The site on this bacterial DUF5659 domain-containing protein poses a mixed chemical problem: hydrophobic side chains lie beside charged ones and exposed backbone. An antibody Fv must cover the greasy parts while finding partners for the polar groups it buries. All structures and binding outcomes here are computed, and none is measured.

Target: MHTQPNKITFPTDNFQLACYLISEAIPLHSVDKANPRRVVFVFEESEQRKALTQKFLAYKALVEPHRFFSAQKDLKQLIYQNR

Starting Fv: VH: DVQLQESGPSLVKPSQTLSLTCSVTGDSSSFPLWSWIRKFPGNRLEYMGYVLLGSITSYNPSLKSRISITRDTSKNQYYLDLNSVTTEDTATYYCANGGFDYWGQGTLVTVSA VL: DIVLTQSPATLSVTPGNSVSLSCRASQSIDSYLHWYQQKSHESPRLLIKAASERLSGIPSRFSGSGSGTDFTLSINSVETEDFGMYFCQQYDSRHKTFGGGTKLEIK

This is the structural model for those sequences.
Amino acid sequence: MHTQPNKITFPTDNFQLACYLISEAIPLHSVDKANPRRVVFVFEESEQRKALTQKFLAYKALVEPHRFFSAQKDLKQLIYQNR
Amino acid sequence: DVQLQESGPSLVKPSQTLSLTCSVTGDSSSFPLWSWIRKFPGNRLEYMGYVLLGSITSYNPSLKSRISITRDTSKNQYYLDLNSVTTEDTATYYCANGGFDYWGQGTLVTVSA
Amino acid sequence: DIVLTQSPATLSVTPGNSVSLSCRASQSIDSYLHWYQQKSHESPRLLIKAASERLSGIPSRFSGSGSGTDFTLSINSVETEDFGMYFCQQYDSRHKTFGGGTKLEIK
């Protein structure tokens, strides 16, 4: 999708940001594995998603450790489940 | 191509737990999020919440004390448990994916003594 | 909760005429709004994403517009298969809410 996608989804290849957003329960709609060197995580766009990304980039994000580790483990499993 | 189908009891007594299953068939490997939605008599829709991947959840605040959404990865099934039901929980229950482009057919659950 | 108020509750129309359905939000939700159609005994069908983005396979007679608090679903030249319920749904936050619906019925 190459037209004005900023109101529907937020794609990112930043694995740590993706884990953070998942740990905060931001809806992850899909994972695009078409390029195995650059997996893209496609999140639902919202003001809440934007605010969390700002916190992450500013080194101000706070996480619950079990949720973050669970997000990381589950996301790795999803990435590699067809390999 | 993904298909969803809800299953479970059609009648539940007040104070019991309503338990439903969403069975997913087809290629679901790219869809990490599954939601539950219900439609009350009178056509009011209510978003209930979701499970993301295996353990991350988000619940409707009005249901948070009574709801649990879980996943069994070995069976490709997603579950809704709603505790302490009343007649106000009578509704048609749907499961859907995160983008809401795939829905189950719905299952009517009546809560009655 | 973000409240979505749909109006009118019921809209009677002769096939071939055009209609507009309103959805008003209790606070600004930017363009984070979806439109659904639900016919009797069927599941909801997503029509429009992000206020204005029609999904593939949805007839071009359906269009969406608006941002902020006021949103409109337009149906040009209503066909007999279009009768049923229409819902708006916001996704400005993780907790989604739906409007009360508009019933589109034959006049």

HC and LC mark the binder's heavy and light chains, each numbered sequentially; residues they contact belong to the target. Each design is compared with the parent sequence, the best so far.

## Design 1: CDR-H3

Q: HC G99 grazes target H29. What does G99→P do?

A: The design ranks far lower, with no reliable pose. Proline may restrict a backbone that needs glycine's freedom.

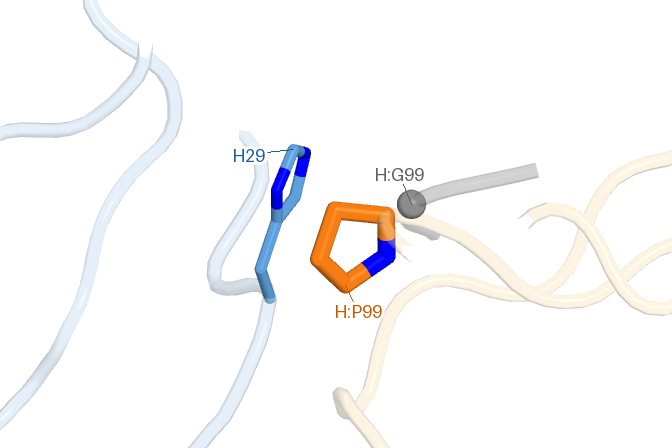
HC G99→P overlaid on the parent pose near H29, with the old side chain gray, the new orange and target residues blue. The close-ups each come from a single predicted structure, whose polar contacts are dashed; a bond that most other predictions lack is treated as absent in the text.

## Design 2: CDR-H2 and CDR-L1

Q: HC I56 packs against target I22, A25 and R67; LC I29 has no steady contact. What about I56→A with I29→V?

A: The pair ranks far lower and yields no dependable pose. Both changes remove hydrophobic bulk, so either could be responsible.

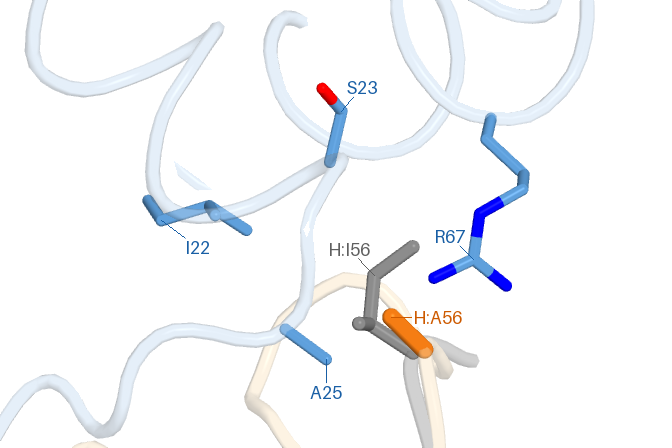
HC I56→A overlaid on the parent pose near I22, A25 and R67.

## Design 3: CDR-L1

Q: LC D30 pairs with target K7 but lies near like-charged E47. LC Y32 touches K7, E45 and S46 and hydrogen-bonds to E47. How do D30→A and Y32→W fare?

A: The rank is about level, so the parent stays. A30 rests against E47, while W32 keeps tyrosine's contacts except K7. Relief from repulsion may offset the lost salt bridge. LC Y91 also loses a hydrogen bond to K7.

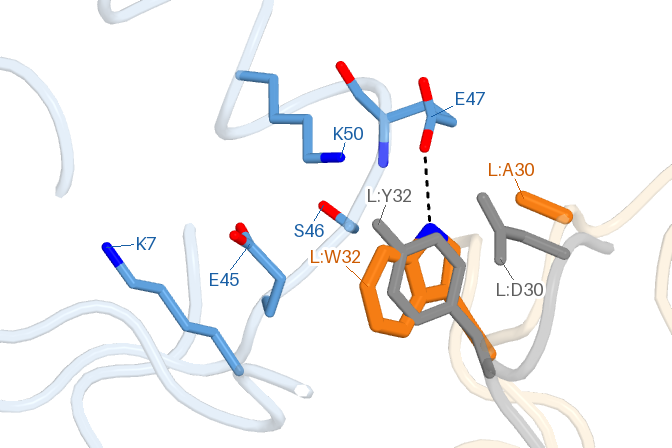
LC D30→A and Y32→W with K7, E45, S46 and E47.

## Design 4: CDR-H2

Q: HC L53 touches target I22, D74, L75 and L78, and HC I56 touches I22, A25 and R67. What follows from L53→V with I56→L?

A: The design ranks far lower, with no trustworthy pose. Both positions remain hydrophobic, suggesting that shape matters, though neither change is isolated.

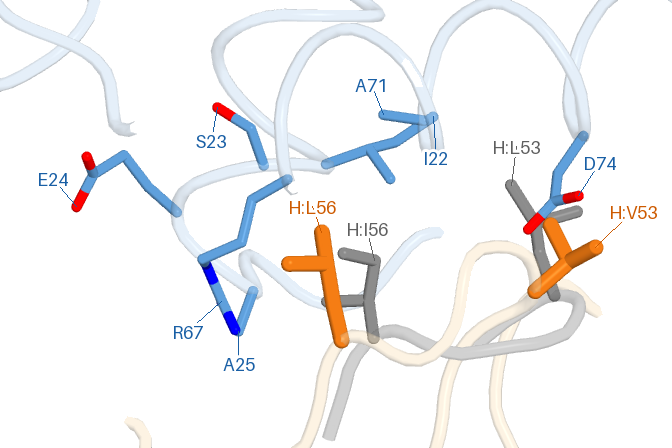
HC L53→V and I56→L overlaid on the parent pose near I22, A25, R67 and D74.

## Design 5: CDR-H1

Q: HC P32 lies against target L28, H29 and S30. What does P32→F do?

A: It ranks far higher and becomes the parent sequence. F32 keeps those contacts and reaches L78. The ring probably covers hydrophobic surface, from the strand across to the helix, that proline cannot span.

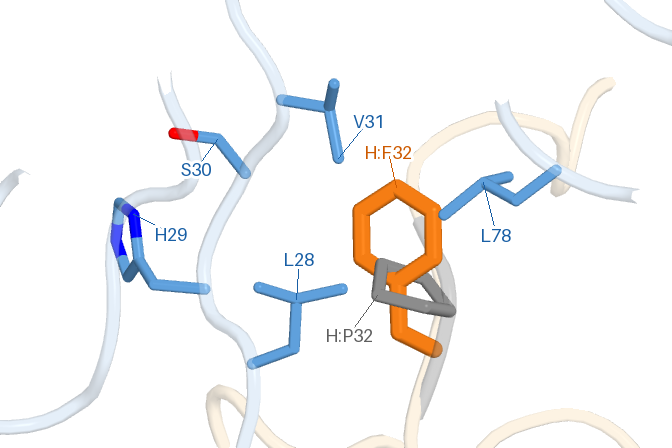
HC P32→F with L28, H29, S30, V31 and L78.

## Design 6: CDR-H2 and CDR-L1

Q: HC L52 touches target I22 and A25. LC Y32 lies along E45, S46 and E47 and hydrogen-bonds to K50. What about L52→M with Y32→F?

A: Together they rank lower. M52 adds I26, P27 and L28, but F32 cannot bond to K50, and HC L53 and I56 lose some packing. Those losses may outweigh methionine's wider reach.

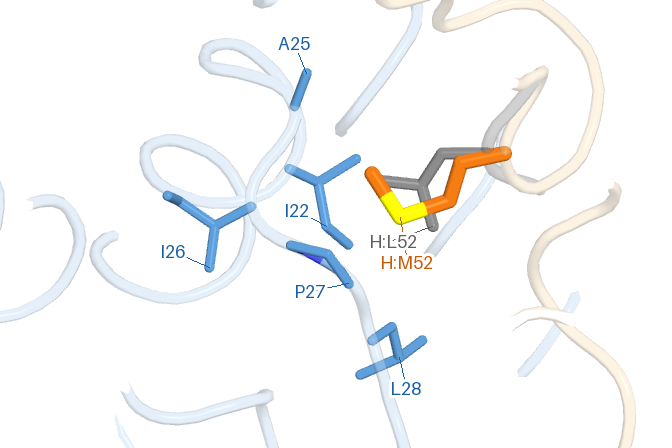
HC L52→M with I22, A25, I26, P27 and L28.

## Design 7: CDR-H2 and CDR-H3

Q: HC I56 now touches target I22, A25, R67 and A71; HC G98 has no steady contact. How do I56→Y and G98→V fare?

A: This design ranks higher, and both changes carry forward. Y56 gives up R67, extends its packing to S23, S70 and D74, and hydrogen-bonds to D74 and the backbone of S70 and A71. V98 finds no steady partner. A ring with a polar tip plausibly suits this partly polar surface, but neither change is tested alone.

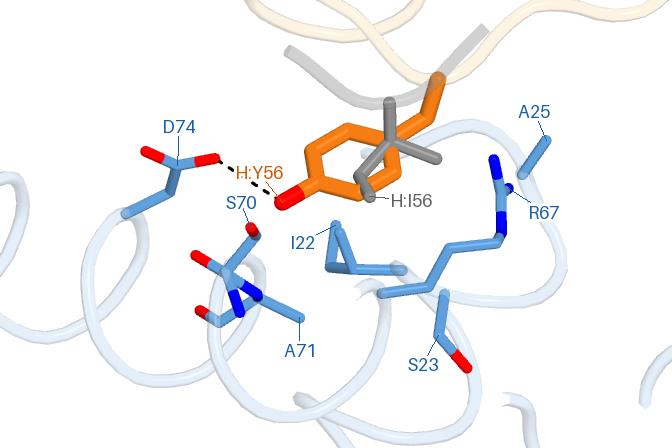
HC I56→Y with I22, S23, S70, A71 and D74.

## Design 8: CDR-H2

Q: HC G54 no longer has a steady target contact. What does G54→S do?

A: It ranks far lower, and no convincing pose emerges. Contacts do not explain this; the loop may need a backbone turn that favors glycine.

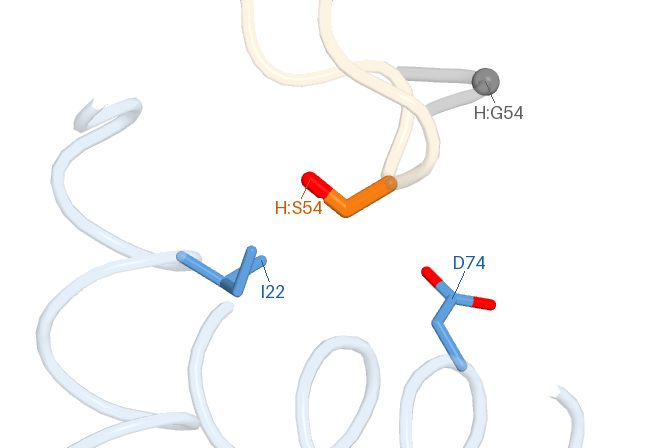
HC G54→S overlaid on the parent pose near I22 and D74.

## Design 9: CDR-L2

Q: LC E53 only brushes target I8. What happens with E53→R?

A: The charge reversal ranks far lower, without a reliable pose. So light a contact cannot account for that, though arginine might be repelled by nearby target K7.

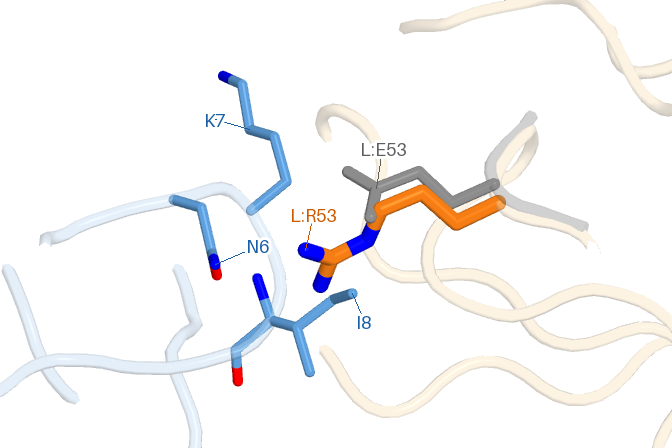
LC E53→R overlaid on the parent pose near N6, K7 and I8.

## Design 10: CDR-H1

Q: HC F32 covers target L28, H29, S30, V31 and L78. What does F32→Y do?

A: The rank hardly moves, and F32 stays. Tyrosine touches the same residues, so the ring seems to do the work and the hydroxyl adds little.

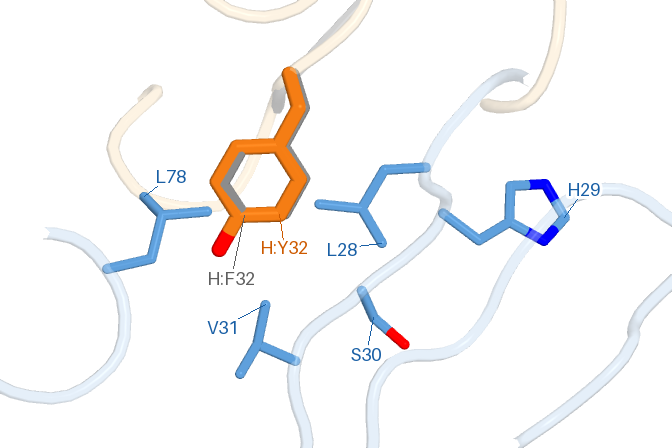
HC F32→Y with L28, H29, S30, V31 and L78.

## Design 11: CDR-L3

Q: LC Y91 hydrogen-bonds to the backbone of target K7 and packs against E44 and E45. What about Y91→F?

A: The design ranks far lower and adopts a different pose, with F91 just grazing target Y80. The hydroxyl probably helps in these polar surroundings, although design 3 loses the K7 bond without an overall penalty.

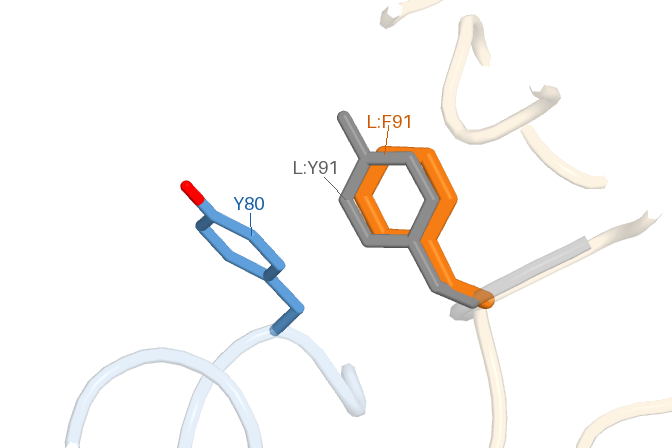
LC Y91→F near Y80, with the old binder overlaid on the new pose.

## Design 12: CDR-H2

Q: HC L53 now touches only target I22. How does L53→F fare?

A: It ranks lower, even though F53 adds L28, L75 and L78. The contacts leave this unexplained, but the ring may crowd HC F32, which also meets L28 and L78.

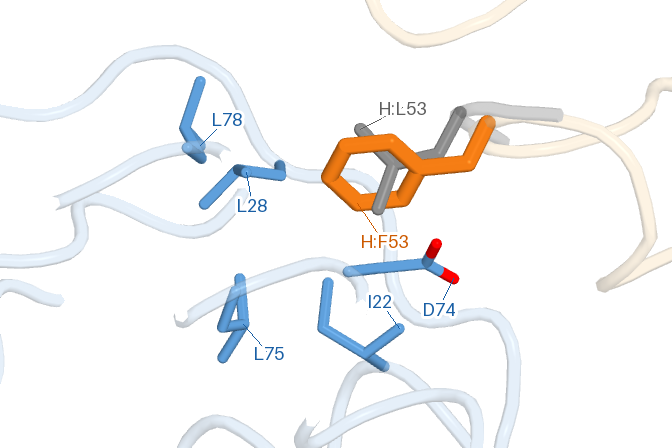
HC L53→F with I22, L28, L75 and L78.

## Design 13: CDR-H1 and CDR-L2

Q: HC F31 has no steady contact, and LC E53 brushes target I8. What follows from F31→I with E53→T?

A: The pair ranks far lower and the pose shifts. Neither new residue holds a contact, and LC K49 loses I8. The cause is unclear, though E53 or F31 may support its own loop.

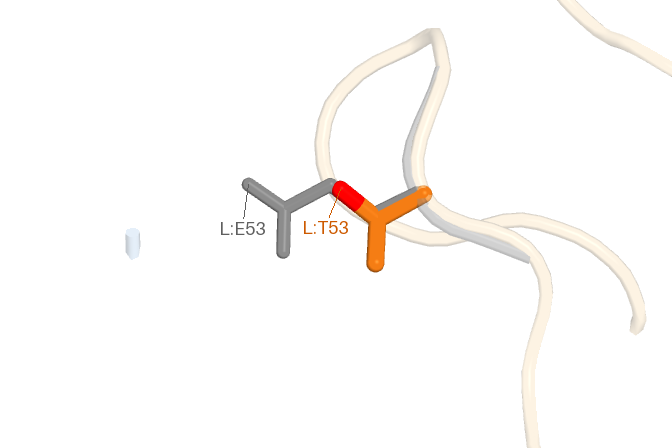
LC E53→T, with the old binder overlaid on the new pose and no target residue close enough to draw.

## Design 14: CDR-H2 and CDR-H3

Q: HC G54 has no steady contact, and HC F100 grazes target H29. What about G54→S with F100→Y?

A: Again the design ranks far lower, with no dependable pose. G54→S does this alone in design 8, so little can be learned about Y100.

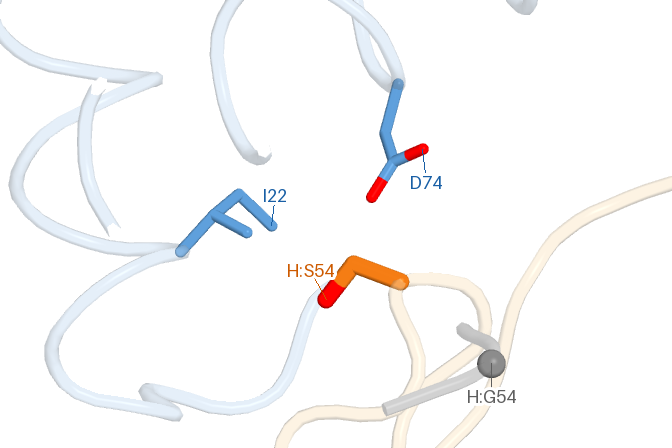
HC G54→S overlaid on the parent pose near I22 and D74.

## Design 15: CDR-H3 and CDR-L3

Q: HC F100 grazes target H29. LC D92 touches E47 and makes backbone-to-backbone hydrogen bonds with E47 and Q48. How do F100→Y and D92→N fare?

A: The combination ranks higher and becomes the parent sequence. Y100 hydrogen-bonds to the backbone of H29, while N92 keeps aspartate's contacts without a negative charge beside E47. Either the new bond or reduced repulsion could explain the gain.

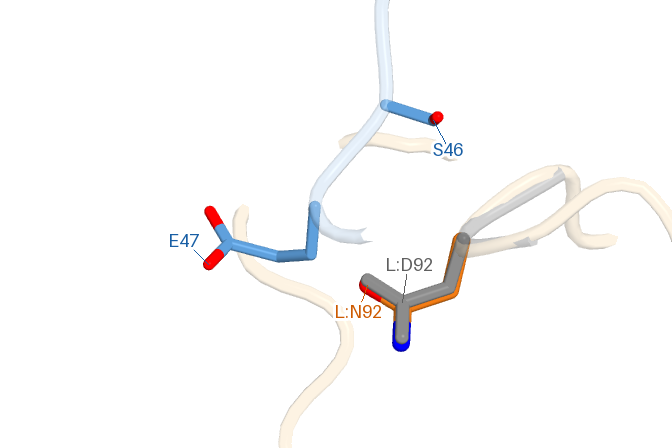
LC D92→N with S46 and E47.

## Design 16: CDR-L3

Q: LC Y91 bonds to the backbone of target K7 and touches E44 and E45. LC R94 forms a salt bridge with E24, bonds to its backbone and engages Q48. What do Y91→F and R94→Y do?

A: They rank far lower. F91 touches I8 and E44 without the K7 bond, and Y94 keeps Q48 but loses E24. Both polar losses may matter, though Y91→F is already costly alone.

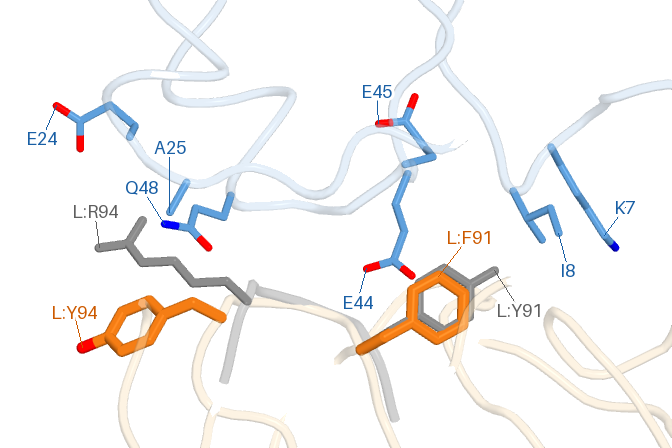
LC Y91→F and R94→Y with K7, E24, E44 and Q48.

## Design 17: CDR-H1 and CDR-L3

Q: HC F32 spans target L28 through V31 and L78; LC N92 touches E47 and bonds to the E47 and Q48 backbone. What about F32→V with N92→E?

A: This design ranks far lower. V32 has no steady contact, and HC Y56 loses D74. E92 keeps the backbone bonds but returns negative charge beside E47. Lost packing and repulsion may both contribute.

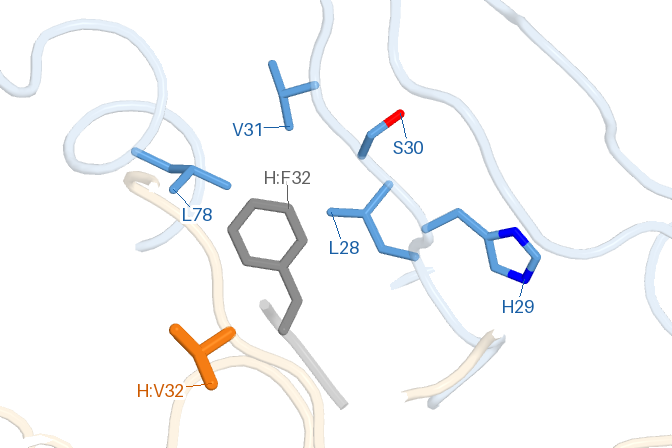
HC F32→V with L28, H29, S30, V31 and L78.

## Design 18: CDR-L3

Q: LC R94 engages target E24 and Q48. What does R94→V do alone?

A: It ranks far lower, the pose shifts, and V94 has no steady contact. Arginine's reach and charge probably secure E24, which neither valine nor tyrosine engages.

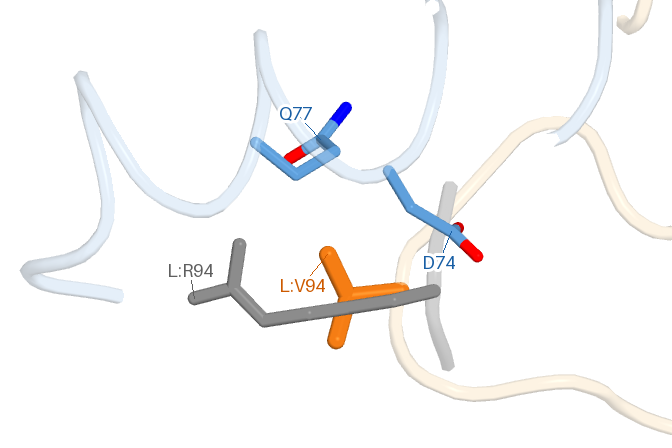
LC R94→V near D74 and Q77, with the old binder overlaid on the new pose.

## What the target wants

Design 15 is the best overall, ranking far higher than the start with a confidently predicted interface. It carries HC P32→F, I56→Y, G98→V and F100→Y, plus LC D92→N.

Final Fv: VH: DVQLQESGPSLVKPSQTLSLTCSVTGDSSSFFLWSWIRKFPGNRLEYMGYVLLGSYTSYNPSLKSRISITRDTSKNQYYLDLNSVTTEDTATYYCANVGYDYWGQGTLVTVSA VL: DIVLTQSPATLSVTPGNSVSLSCRASQSIDSYLHWYQQKSHESPRLLIKAASERLSGIPSRFSGSGSGTDFTLSINSVETEDFGMYFCQQYNSRHKTFGGGTKLEIK

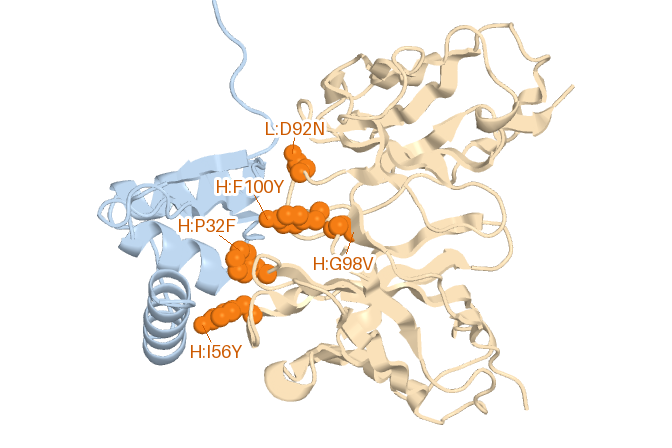
The final complex, with the target pale blue, the binder pale orange and the changed side chains as orange spheres.

On the heavy chain, the predictions favor an aromatic ring at 32 to cover target L28 through V31 and L78, and leucines at 52 and 53 against I22. Tyrosines appear to suit 56, reaching D74 and the helix backbone, and 100, reaching the backbone of H29, although each arrives with another change.

On the light chain, they favor polar partners: Y91 for the backbone of target K7, R94 for E24, and probably a neutral residue at 92 beside E47. LC K96 pairs with E44 in the final model but is untested.

The predictions argue against replacing HC G54, HC G99 or LC E53, despite their scant contacts, and against removing the LC Y91 hydroxyl or enlarging HC L53 to phenylalanine. Touching more of the target does not by itself improve predicted binding.